# Designing a nanobody against a Rieske domain-containing protein

This site on a Rieske domain-containing protein from Candidatus Rokubacteria bacterium mixes acidic side chains with an aromatic ring and small nonpolar groups. A binder has to cover the greasy parts while offering polar partners to carboxylates that would otherwise stay in water. The structures here are predicted and the outcomes computed from their interfaces; neither is measured.

Target sequence: MARFVTVAKADSIQPGQLVKVEIDNFPVAVANVGGTFHAFDDTCTHEDCSLADGELVRTVVTCPCHFAEFDVRTGAVLAPPATVPLKVYPVRVQGNDLQVEF

Starting nanobody (VHH): EVQLVESGGGLVQPGGSLTLSCAASGFSIINKRNAWYRQAPGKKRELVAGILVLGKLVYMDSVKGRFTISRDNAKNSVYLQMNSLRAEDTAVYYCATTFYVGGRREDVWGQGTLVTVSS

Backbone model:
Amino acid sequence: MARFVTVAKADSIQPGQLVKVEIDNFPVAVANVGGTFHAFDDTCTHEDCSLADGELVRTVVTCPCHFAEFDVRTGAVLAPPATVPLKVYPVRVQGNDLQVEF
Amino acid sequence: EVQLVESGGGLVQPGGSLTLSCAASGFSIINKRNAWYRQAPGKKRELVAGILVLGKLVYMDSVKGRFTISRDNAKNSVYLQMNSLRAEDTAVYYCATTFYVGGRREDVWGQGTLVTVSS
């Protein structure tokens, strides 16, 4: 059953930053887009590459291995070679606790 | 006219070095994604190295420590320094620049330069 899991202090992830966290040994990426947090699978859907090792520009994450692009808000594929959207997880902030529903 | 022109390819022995150049005209490479790709006969085109929009450098695993991507903003050019070349590095090398105009993705590609590493 999905529950909210505290993954970081909210102020530890500044606007424009993209970080990797682990929830139950699953890698999850967290992006701060202008003060709004988004959480999604860290593994690129094209190959086993970490999206947190790539680059976040506004709402777009670029995978470092083959430059697949995704919208971090929805998981939608924006550029090949990926063809499958990312799974996106609900996020909330309680006090200074950033929490992901996993 | 928007153009990328590669140069510097050629025949080199294993263990040798080459510098590839990619000159841009009709647009600026600044604040854009710049990359080198390569394609060997019968293989898929693959990313070799890139400079991401915010300046992060990326490399495919097999070239890390041997290849260095760089750019010279004043010359509007991107470079690939290739050291310790191996036979498996033989390919046509392409430079590419990617950017967005009004939300539309633009990709500019060069015509390619051949690198042959032969014993």

Numbering runs sequentially along each chain, not by an antibody scheme. At the start, binder Arg33, Leu47, Leu52 and Val58 surround target Phe67, and binder Arg33, Tyr100 and Arg105 meet target Glu69. The binder's CDR2 loop lies along target Asp53, Glu55 and Val57. Each candidate is an edited copy of the reference, the best binder design so far, and is compared with it.

## 1. Leu57 to Lys

Binder Leu57 is in CDR2 but makes no lasting contact with the target. Introduced into this binder, Leu57 to Lys is a neutral change for predicted binding. The lysine finds no partner either, which probably explains why its charge brings no benefit at an acidic site. Leu57 stays.

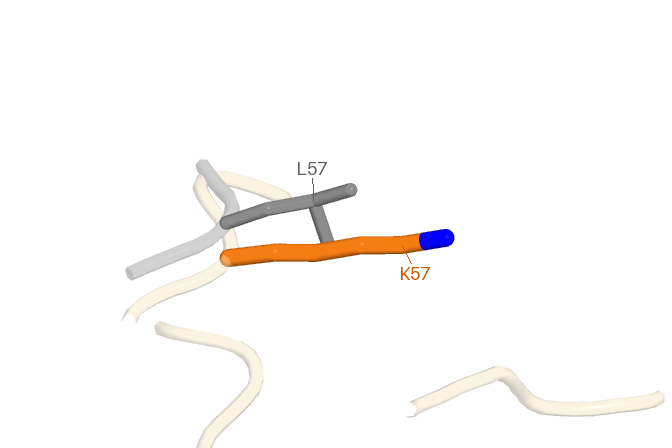
Leu57 to Lys, with the old side chain gray and the new one orange; target residues, blue in close-ups, are too distant to appear. The close-ups each come from a single predicted structure, whose polar contacts are dashed; the description keeps to bonds found in a majority of the models.

## 2. Lys56 to Arg, Val58 to Thr and Tyr100 to Phe

In CDR2, Lys56 hydrogen-bonds to the backbone of target Asp53, and Val58 rests on target Phe67. In CDR3, Tyr100 hydrogen-bonds to target Glu69. The thing to know about these edits is that they weaken the modelled interaction, so they are dropped. The candidate cannot be placed reliably on the target. Phenylalanine lacks tyrosine's hydroxyl and threonine brings polarity beside a ring, but no single edit can be blamed.

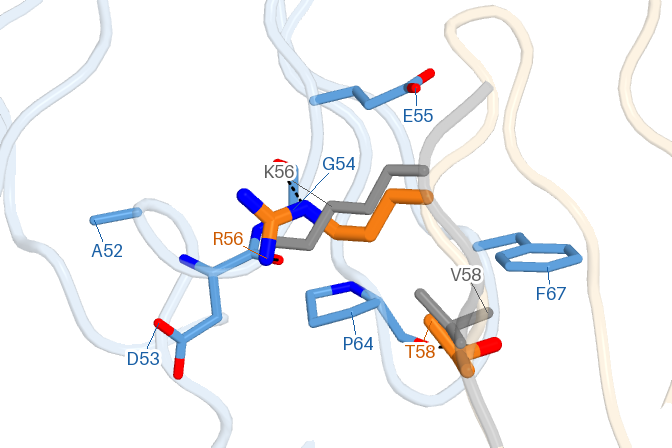
Lys56 to Arg and Val58 to Thr, with target residues including Asp53, Pro64 and Phe67.

## 3. Ile30 to Ser, Leu52 to Phe and Val101 to Asp

Leu52 in CDR2 lies against target Glu55 and Phe67, while Ile30 in CDR1 and Val101 in CDR3 have no regular partners. Our model estimates that the three edits boost binding, and this candidate becomes the reference.

Phe52 keeps leucine's contacts and adds target Gly54, Thr62 and Pro64, while Ser30 and Asp101 stay off the interface. Binder Arg33 gains a hydrogen bond to target Thr62, and binder Val53 and Tyr100 now touch target Glu55 and Val60, respectively. Binder Leu54 loses its packing against target Glu55 and Val57. The broad ring plausibly drives the gain by covering more surface, though it is not tested alone.

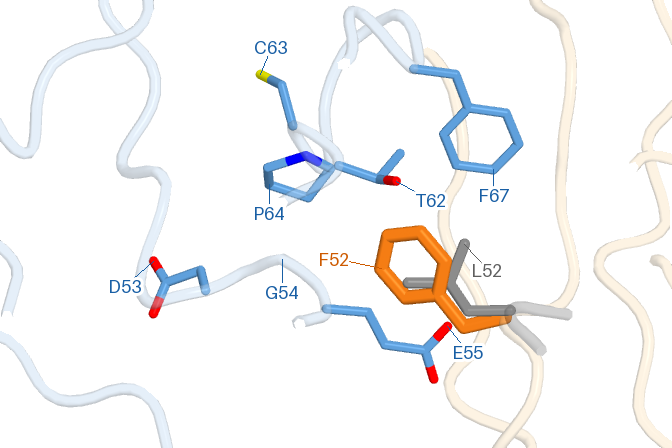
Leu52 to Phe, with target residues including Gly54, Glu55, Thr62, Pro64 and Phe67.

## 4. Leu54 to Ser

Leu54 in CDR2 now holds target Glu55 only through a backbone hydrogen bond. In this binder, Leu54 to Ser is an improvement for predicted binding, and it is carried forward. Serine keeps the backbone bond and adds another hydrogen bond to the same glutamate. The likely benefit is that an idle greasy side chain gives way to a small hydroxyl suited to a polar neighbour.

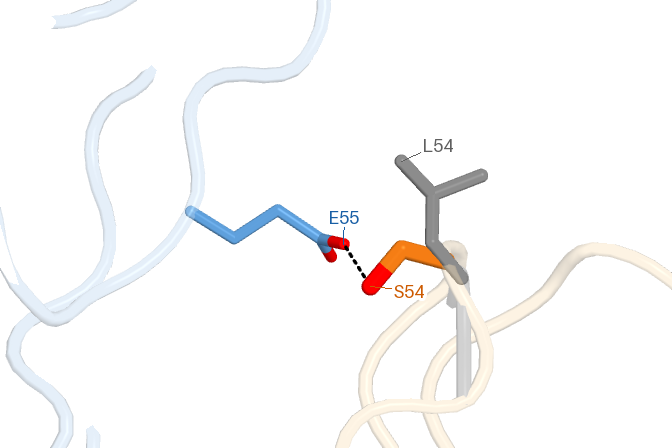
Leu54 to Ser beside target Glu55.

## 5. Arg33 to Gln and Val53 to Phe

Arg33 in CDR1 forms a salt bridge with target Glu69, hydrogen-bonds to target Thr62, and leans on that threonine and target Phe67. Val53 in CDR2 has a backbone hydrogen bond to target Glu55 and touches target Val57. Together, these edits greatly weaken the computed interaction, and neither is kept.

Phe53 preserves valine's contacts, but Gln33 retains only target Phe67, and binder Tyr100 loses target Val60 and Glu69. The shorter, neutral glutamine probably cannot sustain the polar network, although the bulk of Phe53 may contribute.

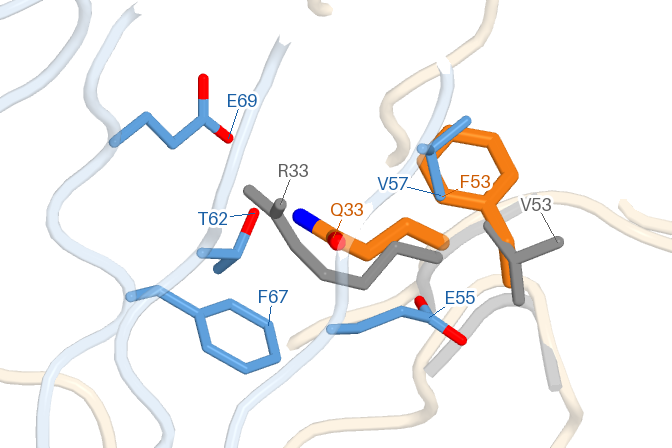
Arg33 to Gln and Val53 to Phe, with target Glu55, Val57, Thr62, Phe67 and Glu69.

## 6. Val53 to Lys and Ser54 to His

Both CDR2 residues hydrogen-bond to target Glu55, and Val53 also meets target Val57. Our model estimates that the pair of edits sharply diminishes binding, so the reference stands. No dependable bound arrangement emerges. Losing valine's compact nonpolar surface or serine's hydroxyl could be responsible.

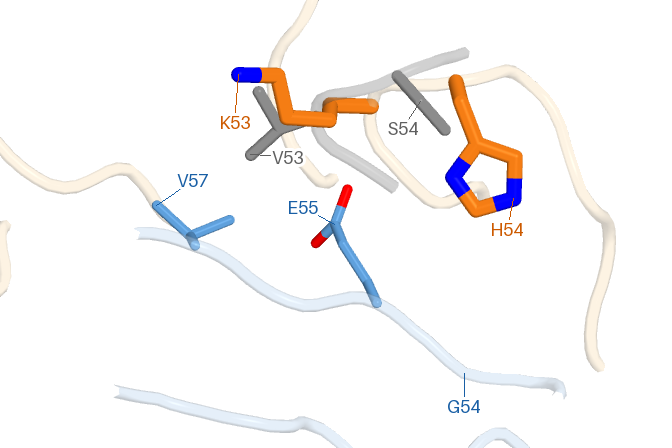
Val53 to Lys and Ser54 to His, with target Gly54, Glu55 and Val57.

## 7. Ile29 to Val

Ile29 in CDR1 has no persistent target contact. Introduced here, Ile29 to Val is a setback for predicted binding and is discarded. Valine also stays clear of the target, so the contacts do not explain the loss.

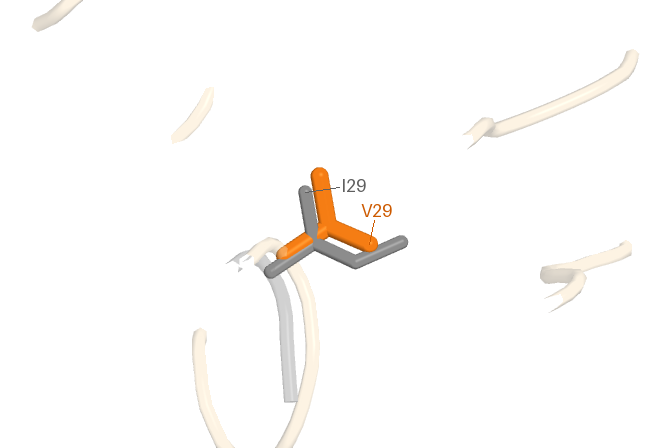
Ile29 to Val, with no target residue near enough to draw.

## 8. Arg33 to Ser and Lys56 to Arg

Binder Arg33 engages target Thr62, Phe67 and Glu69, while binder Lys56 bonds to the backbone of target Asp53. The thing to know about this pair is that it severely weakens the modelled interaction. The binder's placement becomes uncertain, and both edits are dropped. Serine has neither arginine's reach nor its charge, and an arginine in CDR2 apparently does not compensate.

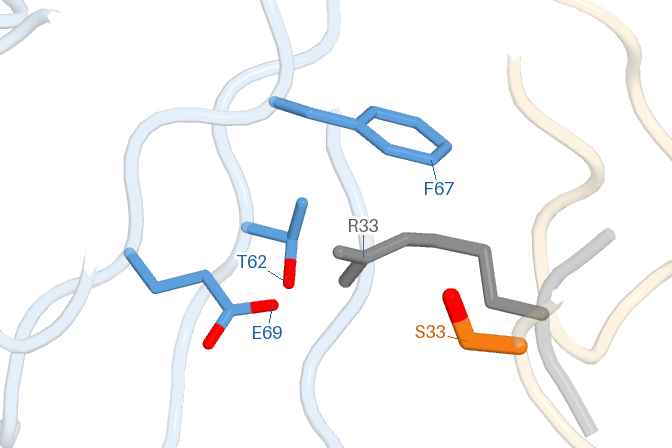
Arg33 to Ser, with target Thr62, Phe67 and Glu69.

## 9. Phe52 to Tyr and Ser54 to His

Binder Phe52 covers target Gly54, Glu55, Thr62, Pro64 and Phe67, and binder Ser54 bonds to that glutamate. By our model's estimate, these edits greatly diminish binding, and the reference is unchanged. The new contacts cannot be read with confidence. Tyrosine's hydroxyl may crowd the patch, or histidine may fit poorly in place of serine.

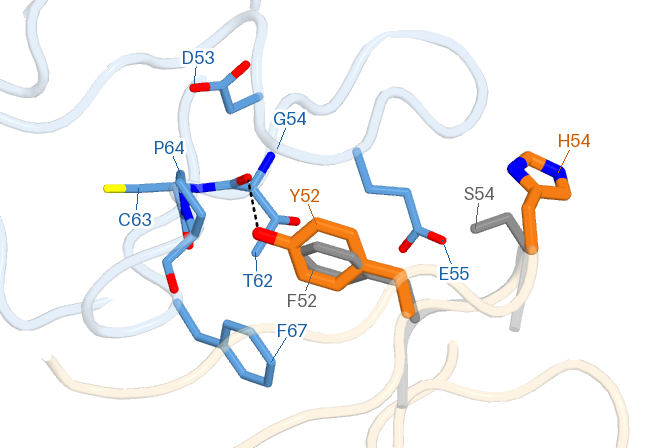
Phe52 to Tyr and Ser54 to His, with target residues including Glu55, Thr62, Pro64 and Phe67.

## 10. Arg33 to Ser and Val53 to Pro

Binder Arg33 spans target Thr62, Phe67 and Glu69, while binder Val53 meets target Glu55 and Val57. In this binder, the two edits are a major setback for predicted binding and are not kept. The model settles on no clear complex. Serine cannot form a salt bridge, and proline removes a backbone NH and constrains the loop, so either could do harm.

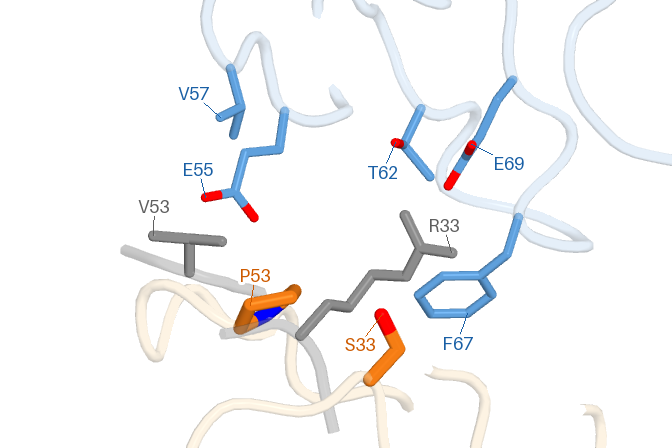
Arg33 to Ser and Val53 to Pro, with target Glu55, Val57, Thr62, Phe67 and Glu69.

## 11. Phe52 to Ile and Tyr100 to Asp

Binder Phe52 covers the patch around target Pro64 and Phe67. Binder Tyr100 rests on target Val60 and bonds to target Glu69. These edits greatly weaken the computed interaction, so both rings stay. The bound geometry is unresolved, but isoleucine offers less flat surface, and aspartate would plausibly repel the target glutamate.

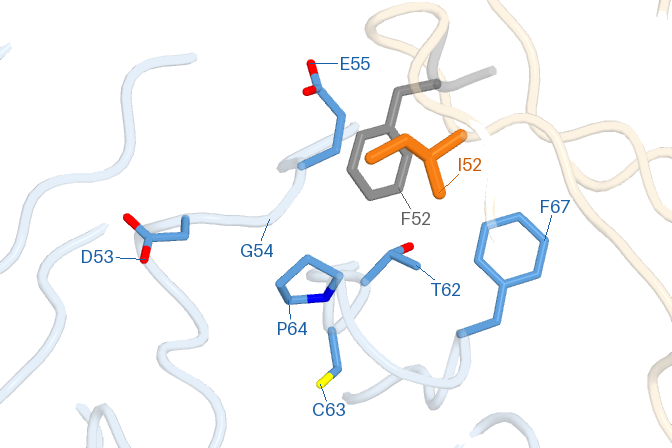
Phe52 to Ile, with target residues including Glu55, Thr62, Pro64 and Phe67.

## 12. Arg33 to Ser and Ser54 to Thr

Binder Arg33 holds target Thr62, Phe67 and Glu69, and binder Ser54 holds target Glu55. Our model estimates that this combination cuts binding steeply, and it is set aside. There is no trustworthy placement to inspect. Because threonine keeps a hydroxyl, the missing arginine is the likelier cause, though threonine's extra methyl may also matter.

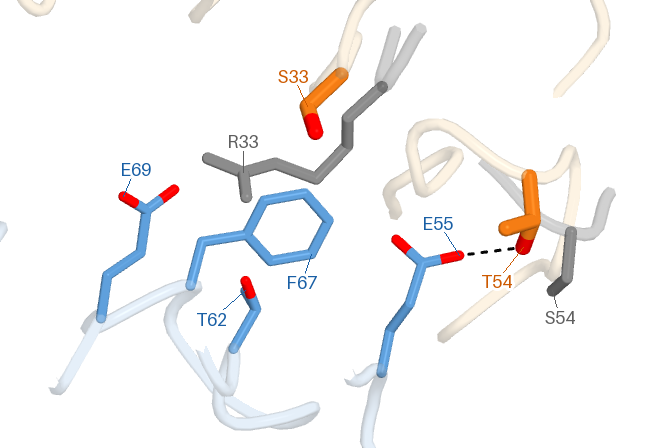
Arg33 to Ser and Ser54 to Thr, with target Glu55, Thr62, Phe67 and Glu69.

## 13. Phe99 to Trp and Arg104 to Ile

Neither of these CDR3 residues consistently touches the target. Introduced together, the edits are an improvement for predicted binding, and both enter the reference. Trp99 and Ile104 make no lasting contact either, leaving the gain unexplained. One or both might steady the loop that presents binder Tyr100 and Arg105.

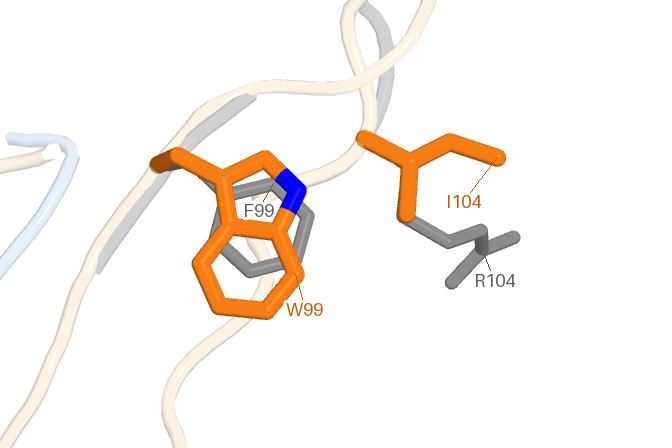
Phe99 to Trp and Arg104 to Ile, with no target residue close enough to show.

## 14. Asn31 to Gly, Thr98 to Val and Gly102 to Asp

Thr98 in CDR3 only grazes target Glu69, while Asn31 in CDR1 and Gly102 in CDR3 have no stable partners. The thing to know about these edits is that they leave the modelled interaction about the same, so the reference stands. Val98 brushes the same glutamate and the other two remain out of contact, suggesting that little changes at the interface.

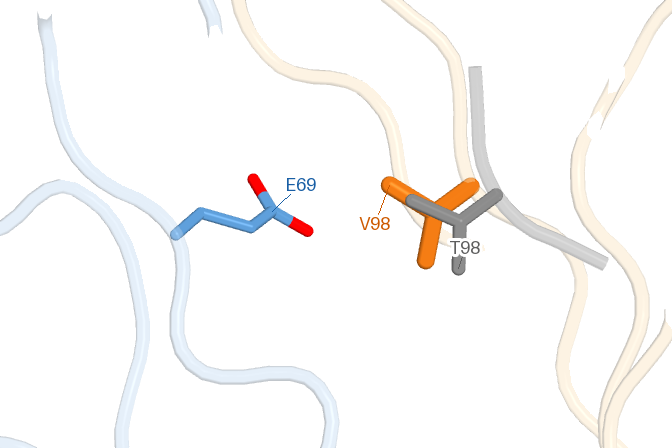
Thr98 to Val near target Glu69.

## 15. Ser54 to His and Arg105 to Asp

Binder Ser54 bonds to target Glu55, and Arg105 in CDR3 forms a salt bridge with target Glu69. Our model estimates that these edits strongly diminish binding, and they are dropped. The binder has no well-defined position. Reversing the charge probably turns attraction into repulsion, and histidine may add its own cost.

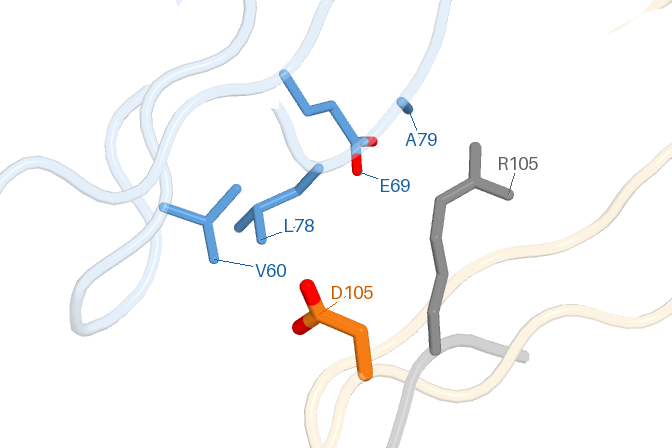
Arg105 to Asp, with target Val60, Glu69, Leu78 and Ala79.

## 16. Phe52 to Asp and Gly102 to Asp

Binder Phe52 lies across target Gly54, Glu55, Thr62, Pro64 and Phe67, whereas binder Gly102 is off the interface. In this binder, the two aspartates are a large setback for predicted binding and are rejected. No reliable complex is obtained. Since Asp102 is tolerated in candidate 14, suspicion falls on Asp52, which replaces a packing ring with negative charge beside a target glutamate.

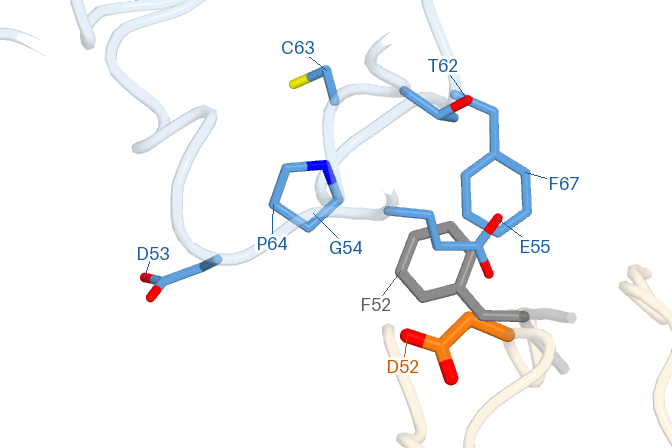
Phe52 to Asp, with target residues including Asp53, Glu55, Pro64 and Phe67.

## 17. Arg33 to Phe, Ser54 to Met and Arg105 to His

Both binder arginines pair with target Glu69, and binder Ser54 bonds to target Glu55. Together, the edits greatly weaken the computed interaction, and none is kept. The new contacts are uncertain. A likely reason is the combined loss of both positive partners for one carboxylate and the hydroxyl beside the other.

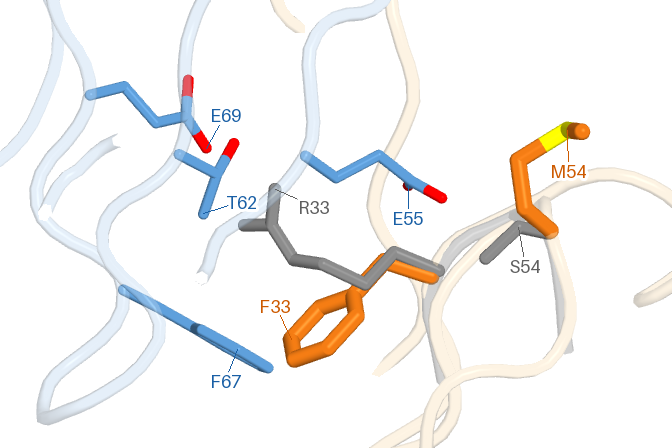
Arg33 to Phe and Ser54 to Met, laid onto the reference's pose, with target Glu55, Thr62, Phe67 and Glu69.

## 18. Val53 to Lys

In the current reference, binder Val53 sits against target Glu55 and Val57 and has a backbone hydrogen bond to the glutamate. Our model estimates that Val53 to Lys diminishes binding, so valine stays. Lysine keeps the backbone bond but loses the packing and forms no salt bridge. A new contact between binder Val58 and target Pro64 apparently does not make up for this. The loss is milder than in candidate 6, suggesting that His54 adds harm there, although the references differ.

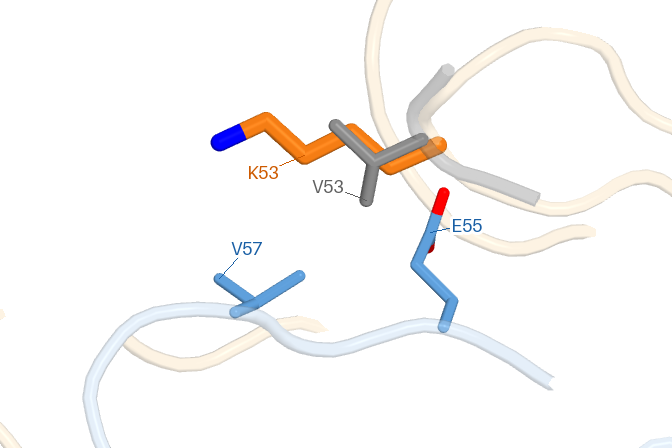
Val53 to Lys, with target Glu55 and Val57.

## What this target wants from a binder

The best design is candidate 13, carrying Ile30 to Ser, Leu52 to Phe, Leu54 to Ser, Phe99 to Trp, Val101 to Asp and Arg104 to Ile. Its predicted binding is far better than the starting design's, with moderate confidence in the modelled interface.

Final sequence: EVQLVESGGGLVQPGGSLTLSCAASGFSISNKRNAWYRQAPGKKRELVAGIFVSGKLVYMDSVKGRFTISRDNAKNSVYLQMNSLRAEDTAVYYCATTWYDGGIREDVWGQGTLVTVSS

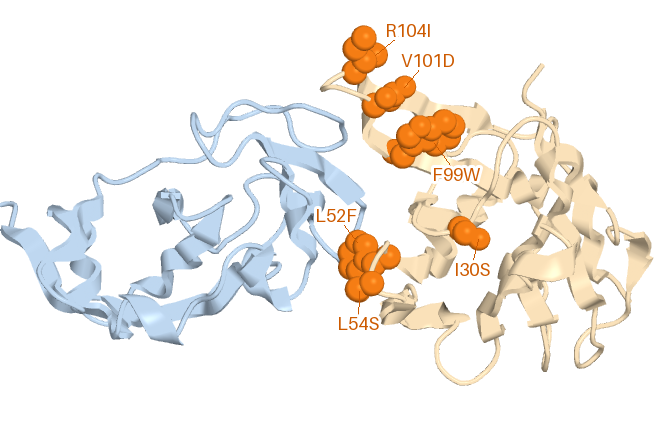
The final complex, with the target pale blue, the binder pale orange and side chains that differ from the start as orange spheres.

The predictions favor long, positive side chains at binder Arg33 and Arg105, together with the hydroxyl of Tyr100, around target Glu69. They favor a flat, nonpolar ring at binder position 52, covering target Thr62, Pro64 and Phe67. Binder Arg33, Ala35, Val58 and framework Leu47 also surround target Phe67, and Leu47 reaches target His66.

Along CDR2, the predictions favor a compact valine at position 53 against target Val57 and a small hydrogen-bonding serine at 54 beside target Glu55. Binder Lys56 retains its bond to the backbone of target Asp53.

They disfavor candidates that remove either interface arginine, put aspartate at binder position 52, 100 or 105, or put histidine at 54, although this evidence comes from combined edits. Extra positive charge is not enough by itself, as lysines at binder positions 53 and 57 show. Residues outside the interface also deserve care: the predictions prefer Ile29 to valine in CDR1, and favor the pair Trp99 and Ile104 in CDR3.